The target was a HicB-like antitoxin of toxin-antitoxin system domain-containing protein from Candidatus Curtissbacteria.

Target sequence: MKLPLTIKVFHEGTSKDAPWVSYNPELDVASCGPTEKKARENLKEAIDIVLSGAKEDGNLKELLRESGFELDEGKIKPPKVSVEEIVFPTI

Starting minibinder: GKKLSFQDMVVKVQEKFKAKMLKRRRGYALIAVPVDPKDKHPSYVIFEVELEDGKISVREVKTFGKSKPVTDETVKELQKAVLETLEKLNQ

The predicted pose of the binder on its target:
């Protein structure tokens, strides 16, 4: 079964060795890597670990629902994600 | 500088222990350390790692995995090893 994931990736200067940060907002999981590609791969591995742990605890469905996923007879629908604008003072 | 950032120290720990980052923020990381990194499906110990006021702390949060039960002795040995590695890097 495939789980749809939101992946936010950005470059961040607090690390010289792993400046690419990856983040999944639904599960609040973060990882990093030396490249965008590696950061994405590391995030997916991290999510697999988090979900495996929740499954072992008997909490997988609860975790997914709390994270905004809808579980409907073998289908998992992710929450809606959008990028929108607000008015704010320029720097 | 010559001194590693906290996040670079965590990256070094990930490399040494084959650990996976699960969460990160300023002066904080959550990492999954495999008990046996050669195991295809390892048991994990989840550690919180913090740097506060120049001091490193490492705290066990959880263990999981079906390949082998994780003993308290194993947790303490891994915790000590991770802490010692971070303390050396923090010098």
């Amino acid at each position: 079964m495939k789980l749809p994931l939101t992946i936010k990736v950005f470059h961040e200067g607090t690390s010289k060795d792993a400046p690419w940060v990856s983040y999944n907002p639904e599960l609040d999981v973060a990882s990093c890597g030396p490249t965008e590609k590696k950061a994405r791969e590391n995030l997916k591995e991290a999510i697999d670990i988090v979900l495996s742990g929740a499954k072992e605890d008997g909490n997988l469905k609860e975790l997914l629902r709390e994270s905004g996923f809808e579980l409907d007879e073998g289908k998992i629908k992710p929450p809606k994600v959008s990028v929108e604008e607000i008015v704010f003072p320029t720097i | 500088g010559k001194k590693l950032s906290f996040q670079d120290m965590v990256v070094k720990v990930q490399e040494k222990f084959k650990a996976k980052m699960l969460k990160r923020r300023r002066g904080y990381a959550l990492i999954a350390v495999p008990v046996d990194p050669k195991d295809k499906h390892p048991s994990y110990v989840i550690f919180e790692v913090e740097l506060e006021d120049g001091k490193i702390s490492v705290r066990e949060v959880k263990t999981f995995g079906k390949s082998k039960p994780v003993t308290d002795e194993t947790v303490k040995e891994l915790q000590k090893a991770v802490l010692e590695t971070l303390e050396k890097l923090n010098q």

Every structure here was computed, and every statement about binding is a prediction drawn from a modeled interface, not a measurement.

## Step 1: Positions 7 and 48

We begin with two substitutions in the binder, Q to M at position 7 and E to D at position 48, which together ranked higher than the start. In the first helix, Q7 had only grazed the target's T14 and S15, whereas the flexible, nonpolar M7 settled against S15. Position 48 made no lasting contact either way, so methionine was the likelier contributor, though it was not tested alone. This design became the template, the best so far and the basis for further substitutions.

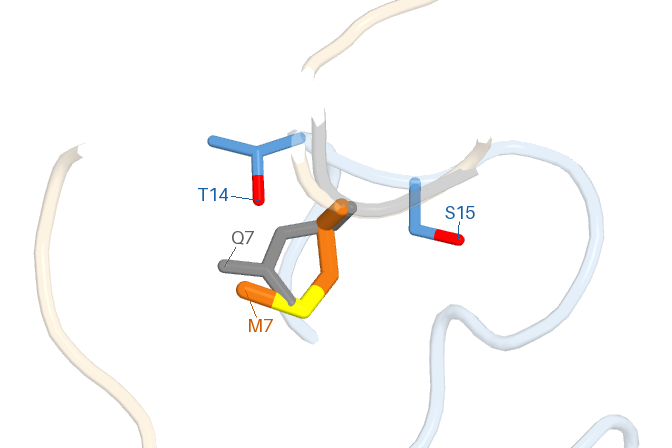
Q to M at binder position 7 near target T14 and S15, with the old side chain gray, the new one orange and target residues blue. Dashes in these pictures mark polar contacts in a single prediction; the text counts only contacts that most of the models share.

## Step 2: Positions 7, 64 and 65

Changing M back to Q at position 7, F to L at 64 and G to K at 65 was expected to reduce affinity. The snug fit against target S15 loosened. L64 still met target G53 but no longer reached I49, and K65 lacked glycine's backbone hydrogen bond to target E56. Any of these losses could have mattered, and the template stayed.

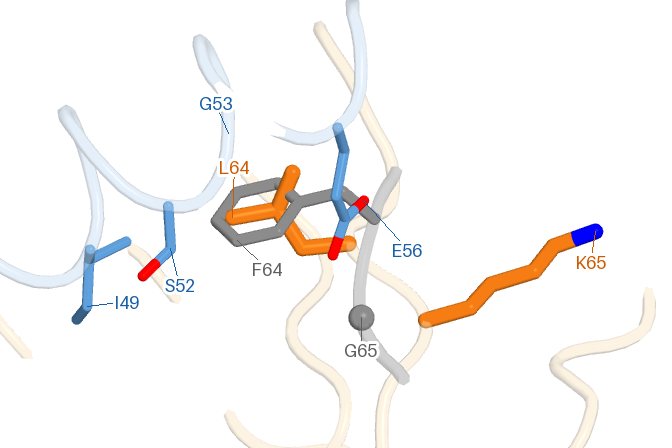
F to L at position 64 and G to K at 65, with target I49, S52, G53 and E56.

## Step 3: Positions 24 and 66

With R to Y at position 24 and K to R at 66, the design ranked lower. On the binder's first strand, R24 had formed a salt bridge with target E12 while lying against V21 and A30. Tyrosine, uncharged and stiffer, only brushed that patch. Position 66 was marginal before and after, so the lost arginine probably outweighed some new packing elsewhere.

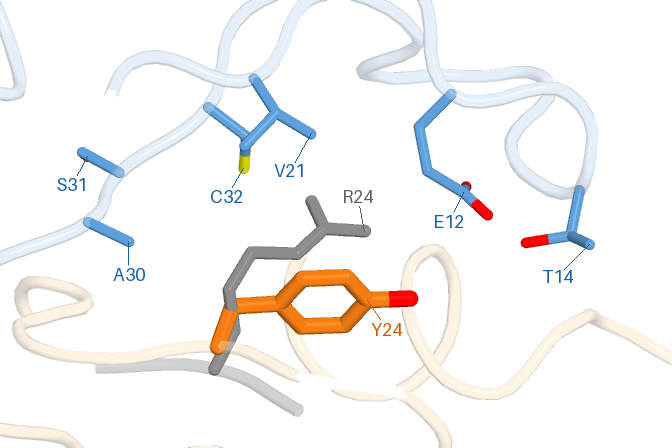
R to Y at position 24, with target E12, T14, V21 and A30.

## Step 4: Positions 20 and 64

Next came K to V at position 20 and F to L at 64, a pair expected to enhance affinity. K20 had paired with target E45 and touched I49. Valine gave up the salt bridge but nestled against E45, A46 and I49 on the target's helix. Its branched, nonpolar side chain suits a strand and plausibly fitted this surface better.

L64 again lost target I49, so that loss did not rule out an improvement, and binder K66 gained a hydrogen bond to the backbone of target E56. Both substitutions entered the template.

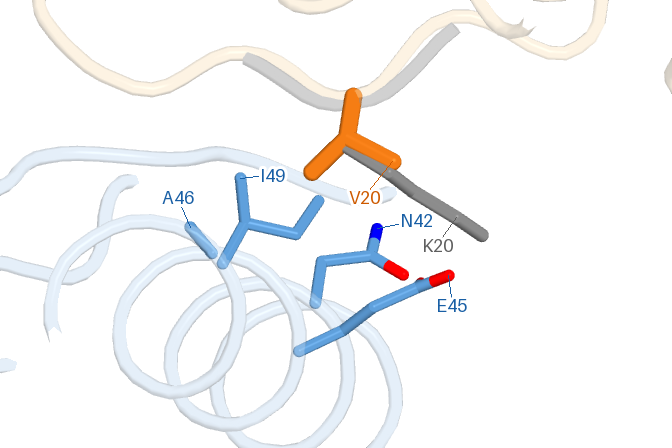
K to V at position 20, with target N42, E45, A46 and I49.

## Step 5: Positions 26, 46 and 72

The combination of R to P at position 26, I to W at 46 and D to P at 72 ranked higher. I46, on the third strand, had made no sustained contact, but the broad tryptophan ring reached target I49 and V50, presumably covering more of that hydrophobic surface. Binder L64 shifted from target G53 to S52 and E56, and binder K62 gained a hydrogen bond to the G53 backbone.

Neither proline engaged the target, though either could have stiffened the binder. All three substitutions were carried forward.

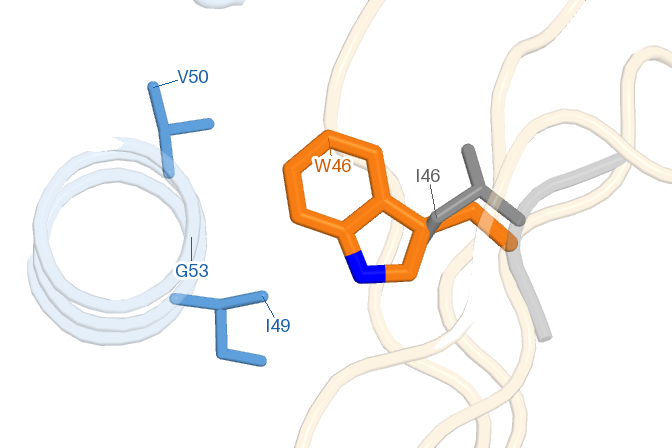
I to W at position 46, with target I49, V50 and G53.

## Step 6: Positions 8 and 46

D to H at position 8, together with W to I at 46, was expected to reduce affinity sharply. Despite lying near the like-charged target D17, binder D8 had hydrogen-bonded to S15 and to the backbone of K16 and D17. Histidine bonded to D17 but lost the rest of that network, while I46 hardly reached target I49. Two separate patches suffered at once, and the template was retained.

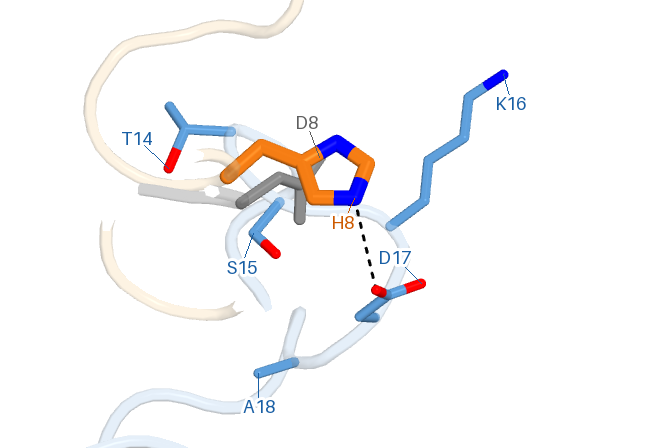
D to H at position 8, beside the target loop from T14 to A18.

## Step 7: Positions 2, 65 and 66

Three substitutions, K to E at position 2, G to K at 65 and K to R at 66, left the ranking essentially unchanged. Position 2 stayed out of contact. This time K65 preserved the backbone hydrogen bond to target E56, so glycine was not required for it. R66 exchanged lysine's contacts with E56 for a salt bridge to target D48 and a hydrogen bond to S52, apparently an even trade. None was adopted.

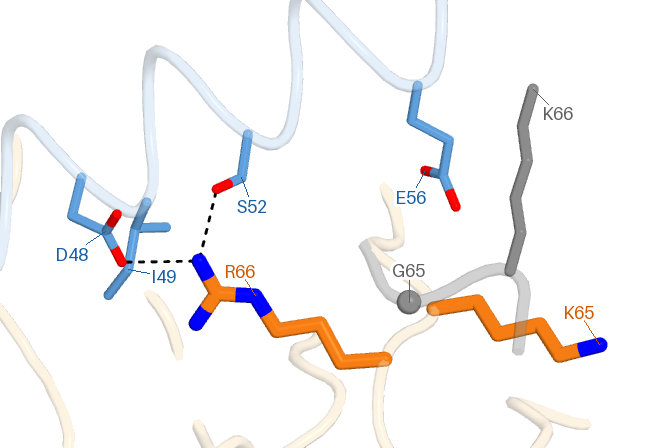
K to R at position 66 and G to K at 65, with the old binder laid onto the new pose beside target D48, I49, S52 and E56.

## Step 8: Positions 21, 39 and 46

A design with M to P at position 21, D to E at 39 and W to L at 46 ranked far lower. M21 had rested against target S31 and C32, and proline kept only S31. Proline also lacks a backbone NH and tends to distort strands. L46 fell short of the target helix, again suggesting that size mattered there, while position 39 remained uninvolved.

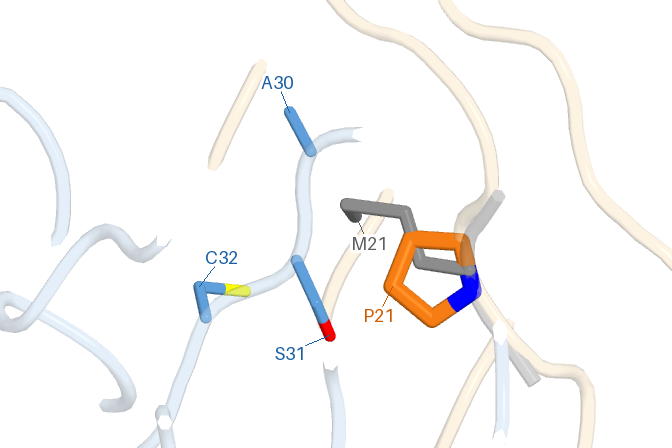
M to P at position 21, with target A30, S31 and C32.

## Step 9: Positions 20, 24 and 64

Affinity was expected to fall with V to I at position 20, R to K at 24 and L to P at 64. I20 covered the same residues as valine. K24 kept the salt bridge to target E12 but lost T14 and A30, hinting that arginine offered more than charge. P64 withdrew from target S52, and binder K66 lost its hydrogen bonds to target E56. New hydrogen bonds from the binder's first strand apparently did not compensate.

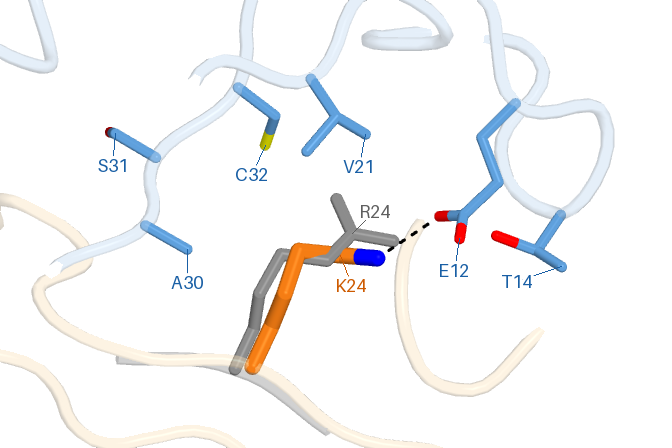
R to K at position 24, with target E12, T14, V21 and A30.

## Step 10: Positions 7, 22 and 23

M to N at position 7, L to Q at 22 and K to S at 23 sent the design far down the ranking. The complex could not be modeled reliably, so we can only consider what was removed. L22 had paired its backbone with target A30 and tucked its side chain against A46, I49 and V50, an unpromising place for polar glutamine. Serine could not reproduce the salt bridge from K23 to target D28, and the methionine beside target S15 was gone too.

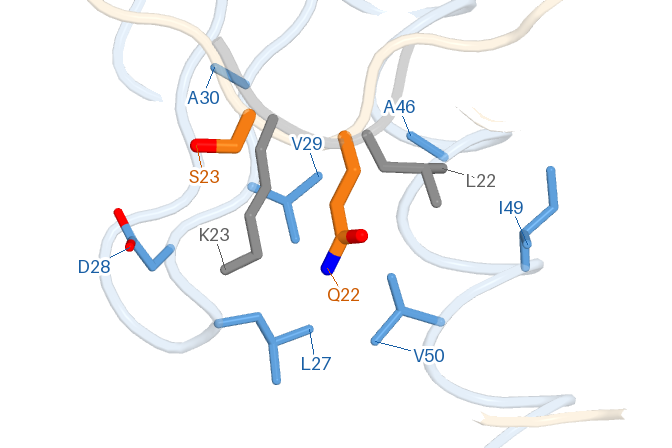
L to Q at position 22 and K to S at 23, with target D28, A30, A46, I49 and V50.

## Step 11: Positions 8 and 44

A large reduction in affinity was expected from D to I at position 8 and Y to K at 44. Isoleucine has no side-chain hydrogen-bonding group, and it merely skimmed the target loop. Binder S5 and M7 lost their hold on that loop, and binder K23 lost its salt bridge. K44 still met target I49, as tyrosine had, so the visible damage pointed mainly to position 8.

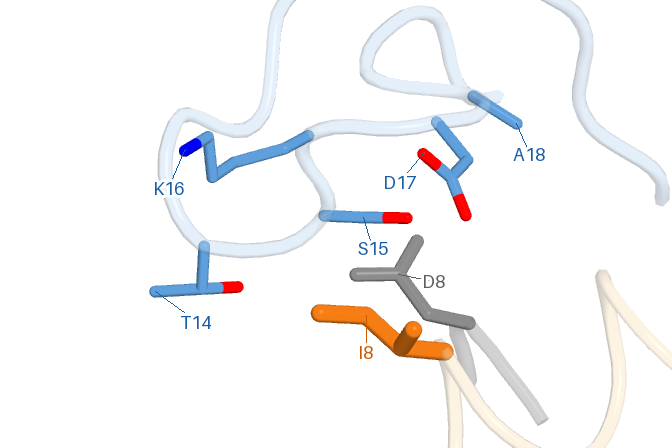
D to I at position 8, beside target T14 through A18.

## Step 12: Positions 8 and 22

Two conservative substitutions, D to E at position 8 and L to V at 22, ranked far below the template. Glutamate kept the charge and a bond to the target K16 backbone, but lost the hydrogen bonds to S15 and D17. V22 retained backbone pairing with target A30, yet no longer reached A46, I49 or V50. One side chain was seemingly too long and the other too short.

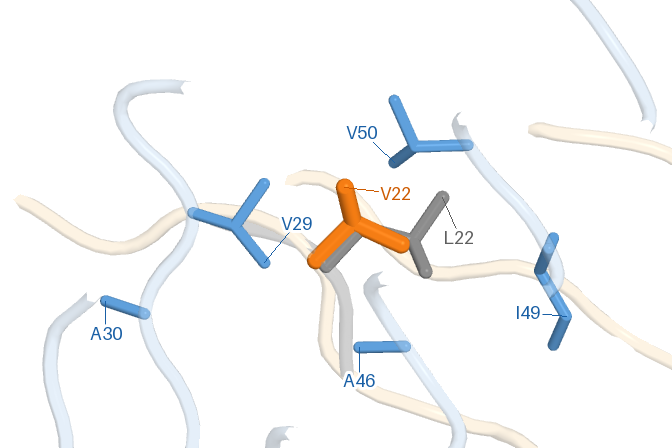
L to V at position 22, with target V29, A30, A46, I49 and V50.

## Step 13: Positions 20, 21 and 32

For V to A at position 20, M to F at 21 and A to Q at 32, the expected loss of affinity was large. No trustworthy arrangement of the complex emerged. V20 and A32 had both touched target I49, so shrinking one and making the other larger and polar may have spoiled that fit. The effect of phenylalanine, replacing the methionine beside target S31 and C32, could not be separated.

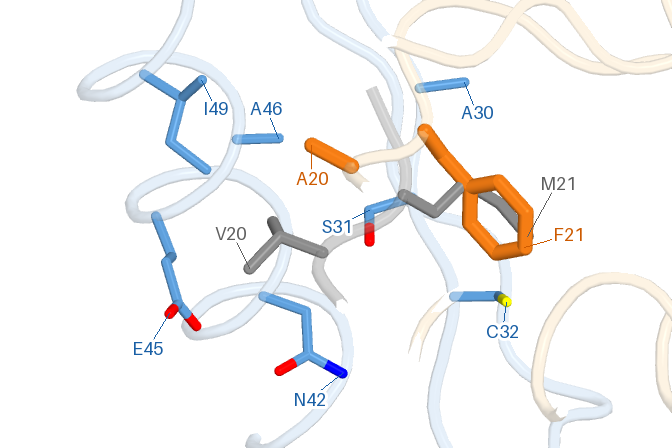
M to F at position 21 and V to A at 20, with target S31, C32, E45, A46 and I49.

## Step 14: Positions 21, 24 and 46

M to F at position 21, now with R to I at 24 and W to Q at 46, ranked much lower. F21 maintained the contacts with target S31 and C32, making it the least obvious cause. I24 lay against target A30, S31 and C32 but surrendered the polar links to E12 and T14. Q46, like the other smaller residues tried there, did not replace tryptophan's cover over target I49 and V50.

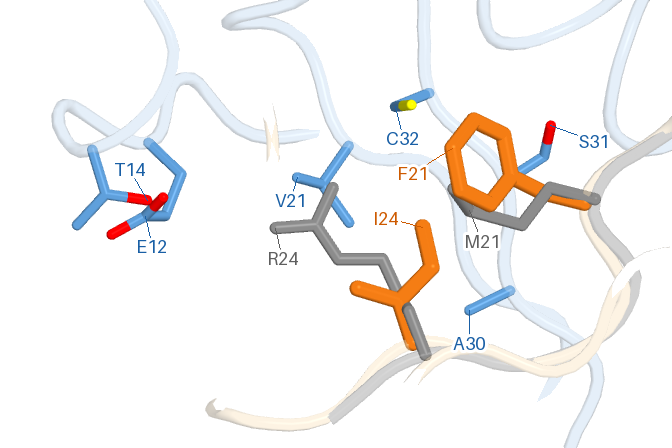
R to I at position 24 and M to F at 21, with target E12, T14, A30, S31 and C32.

## Step 15: Positions 8, 22 and 24

Combining D to E at position 8, L to F at 22 and R to E at 24 was expected to reduce affinity greatly. Without a dependable model of the complex, any explanation is tentative. E24 would put a negative charge where arginine had paired with target E12, F22 might crowd the space leucine filled, and E8 had already disturbed the loop hydrogen bonds in step 12.

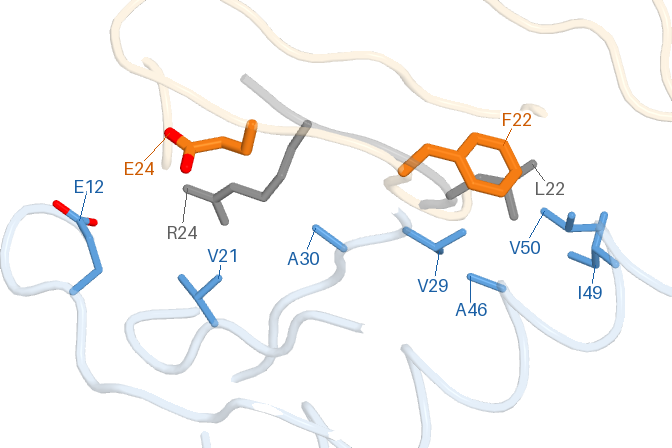
L to F at position 22 and R to E at 24, with target E12, V21, A46, I49 and V50.

## Step 16: Positions 8 and 32

With D to R at position 8 and A to H at 32, the design ranked far lower. R8 formed a salt bridge with target D17, but aspartate's hydrogen bonds vanished, as did the bridge from binder K12 to D17 and the loop contacts of binder S5 and M7. H32 still touched target I49. The inference is that fitting this loop mattered more than complementing its charge.

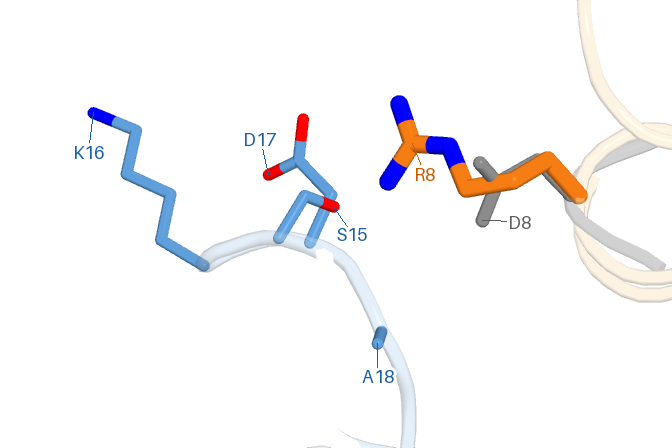
D to R at position 8, with target S15, K16, D17 and A18.

## What the target wanted

The best design was the template from step 5, which ranked far above the start and had a confidently predicted interface. Its substitutions gave it M7, V20, P26, W46, D48, L64 and P72.

Final sequence: GKKLSFMDMVVKVQEKFKAVMLKRRPGYALIAVPVDPKDKHPSYVWFDVELEDGKISVREVKTLGKSKPVTPETVKELQKAVLETLEKLNQ

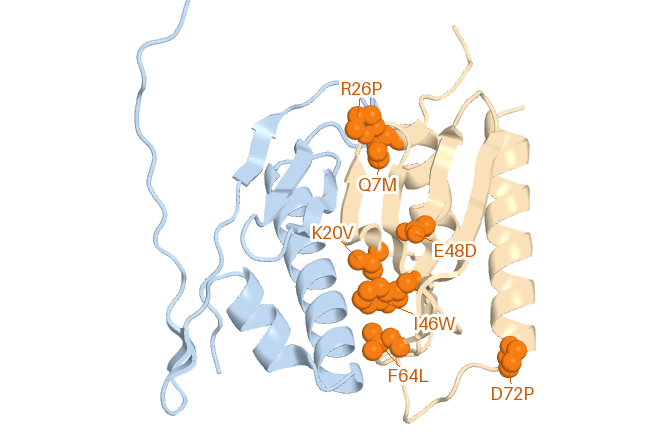
The final complex, with the target pale blue, the binder pale orange and side chains that differ from the start as orange spheres.

The predictions favored nonpolar cover for the target helix around A46, I49 and V50: branched V20, leucine at 22 and a large ring at 46, supported by A32 and Y44. Along the same binder strand as L22, whose backbone paired with target A30, they favored M21 against target S31 and C32, positive K23 opposite D28, and R24 reaching both E12 and T14.

At the target's T14 to D17 loop, they favored the short hydrogen-bond acceptor D8, assisted by binder S5, M7 and K12. Binder K62 through K66 held the helix's far end, with some latitude at 65 and 66.

Because substitutions always came in groups, individual effects remain inferred. With that caution, the predictions argued against replacing D8 or R24, even with the same charge, against resizing L22 or making it polar, against shrinking W46, and against proline in the contacting strands at 21 or 64.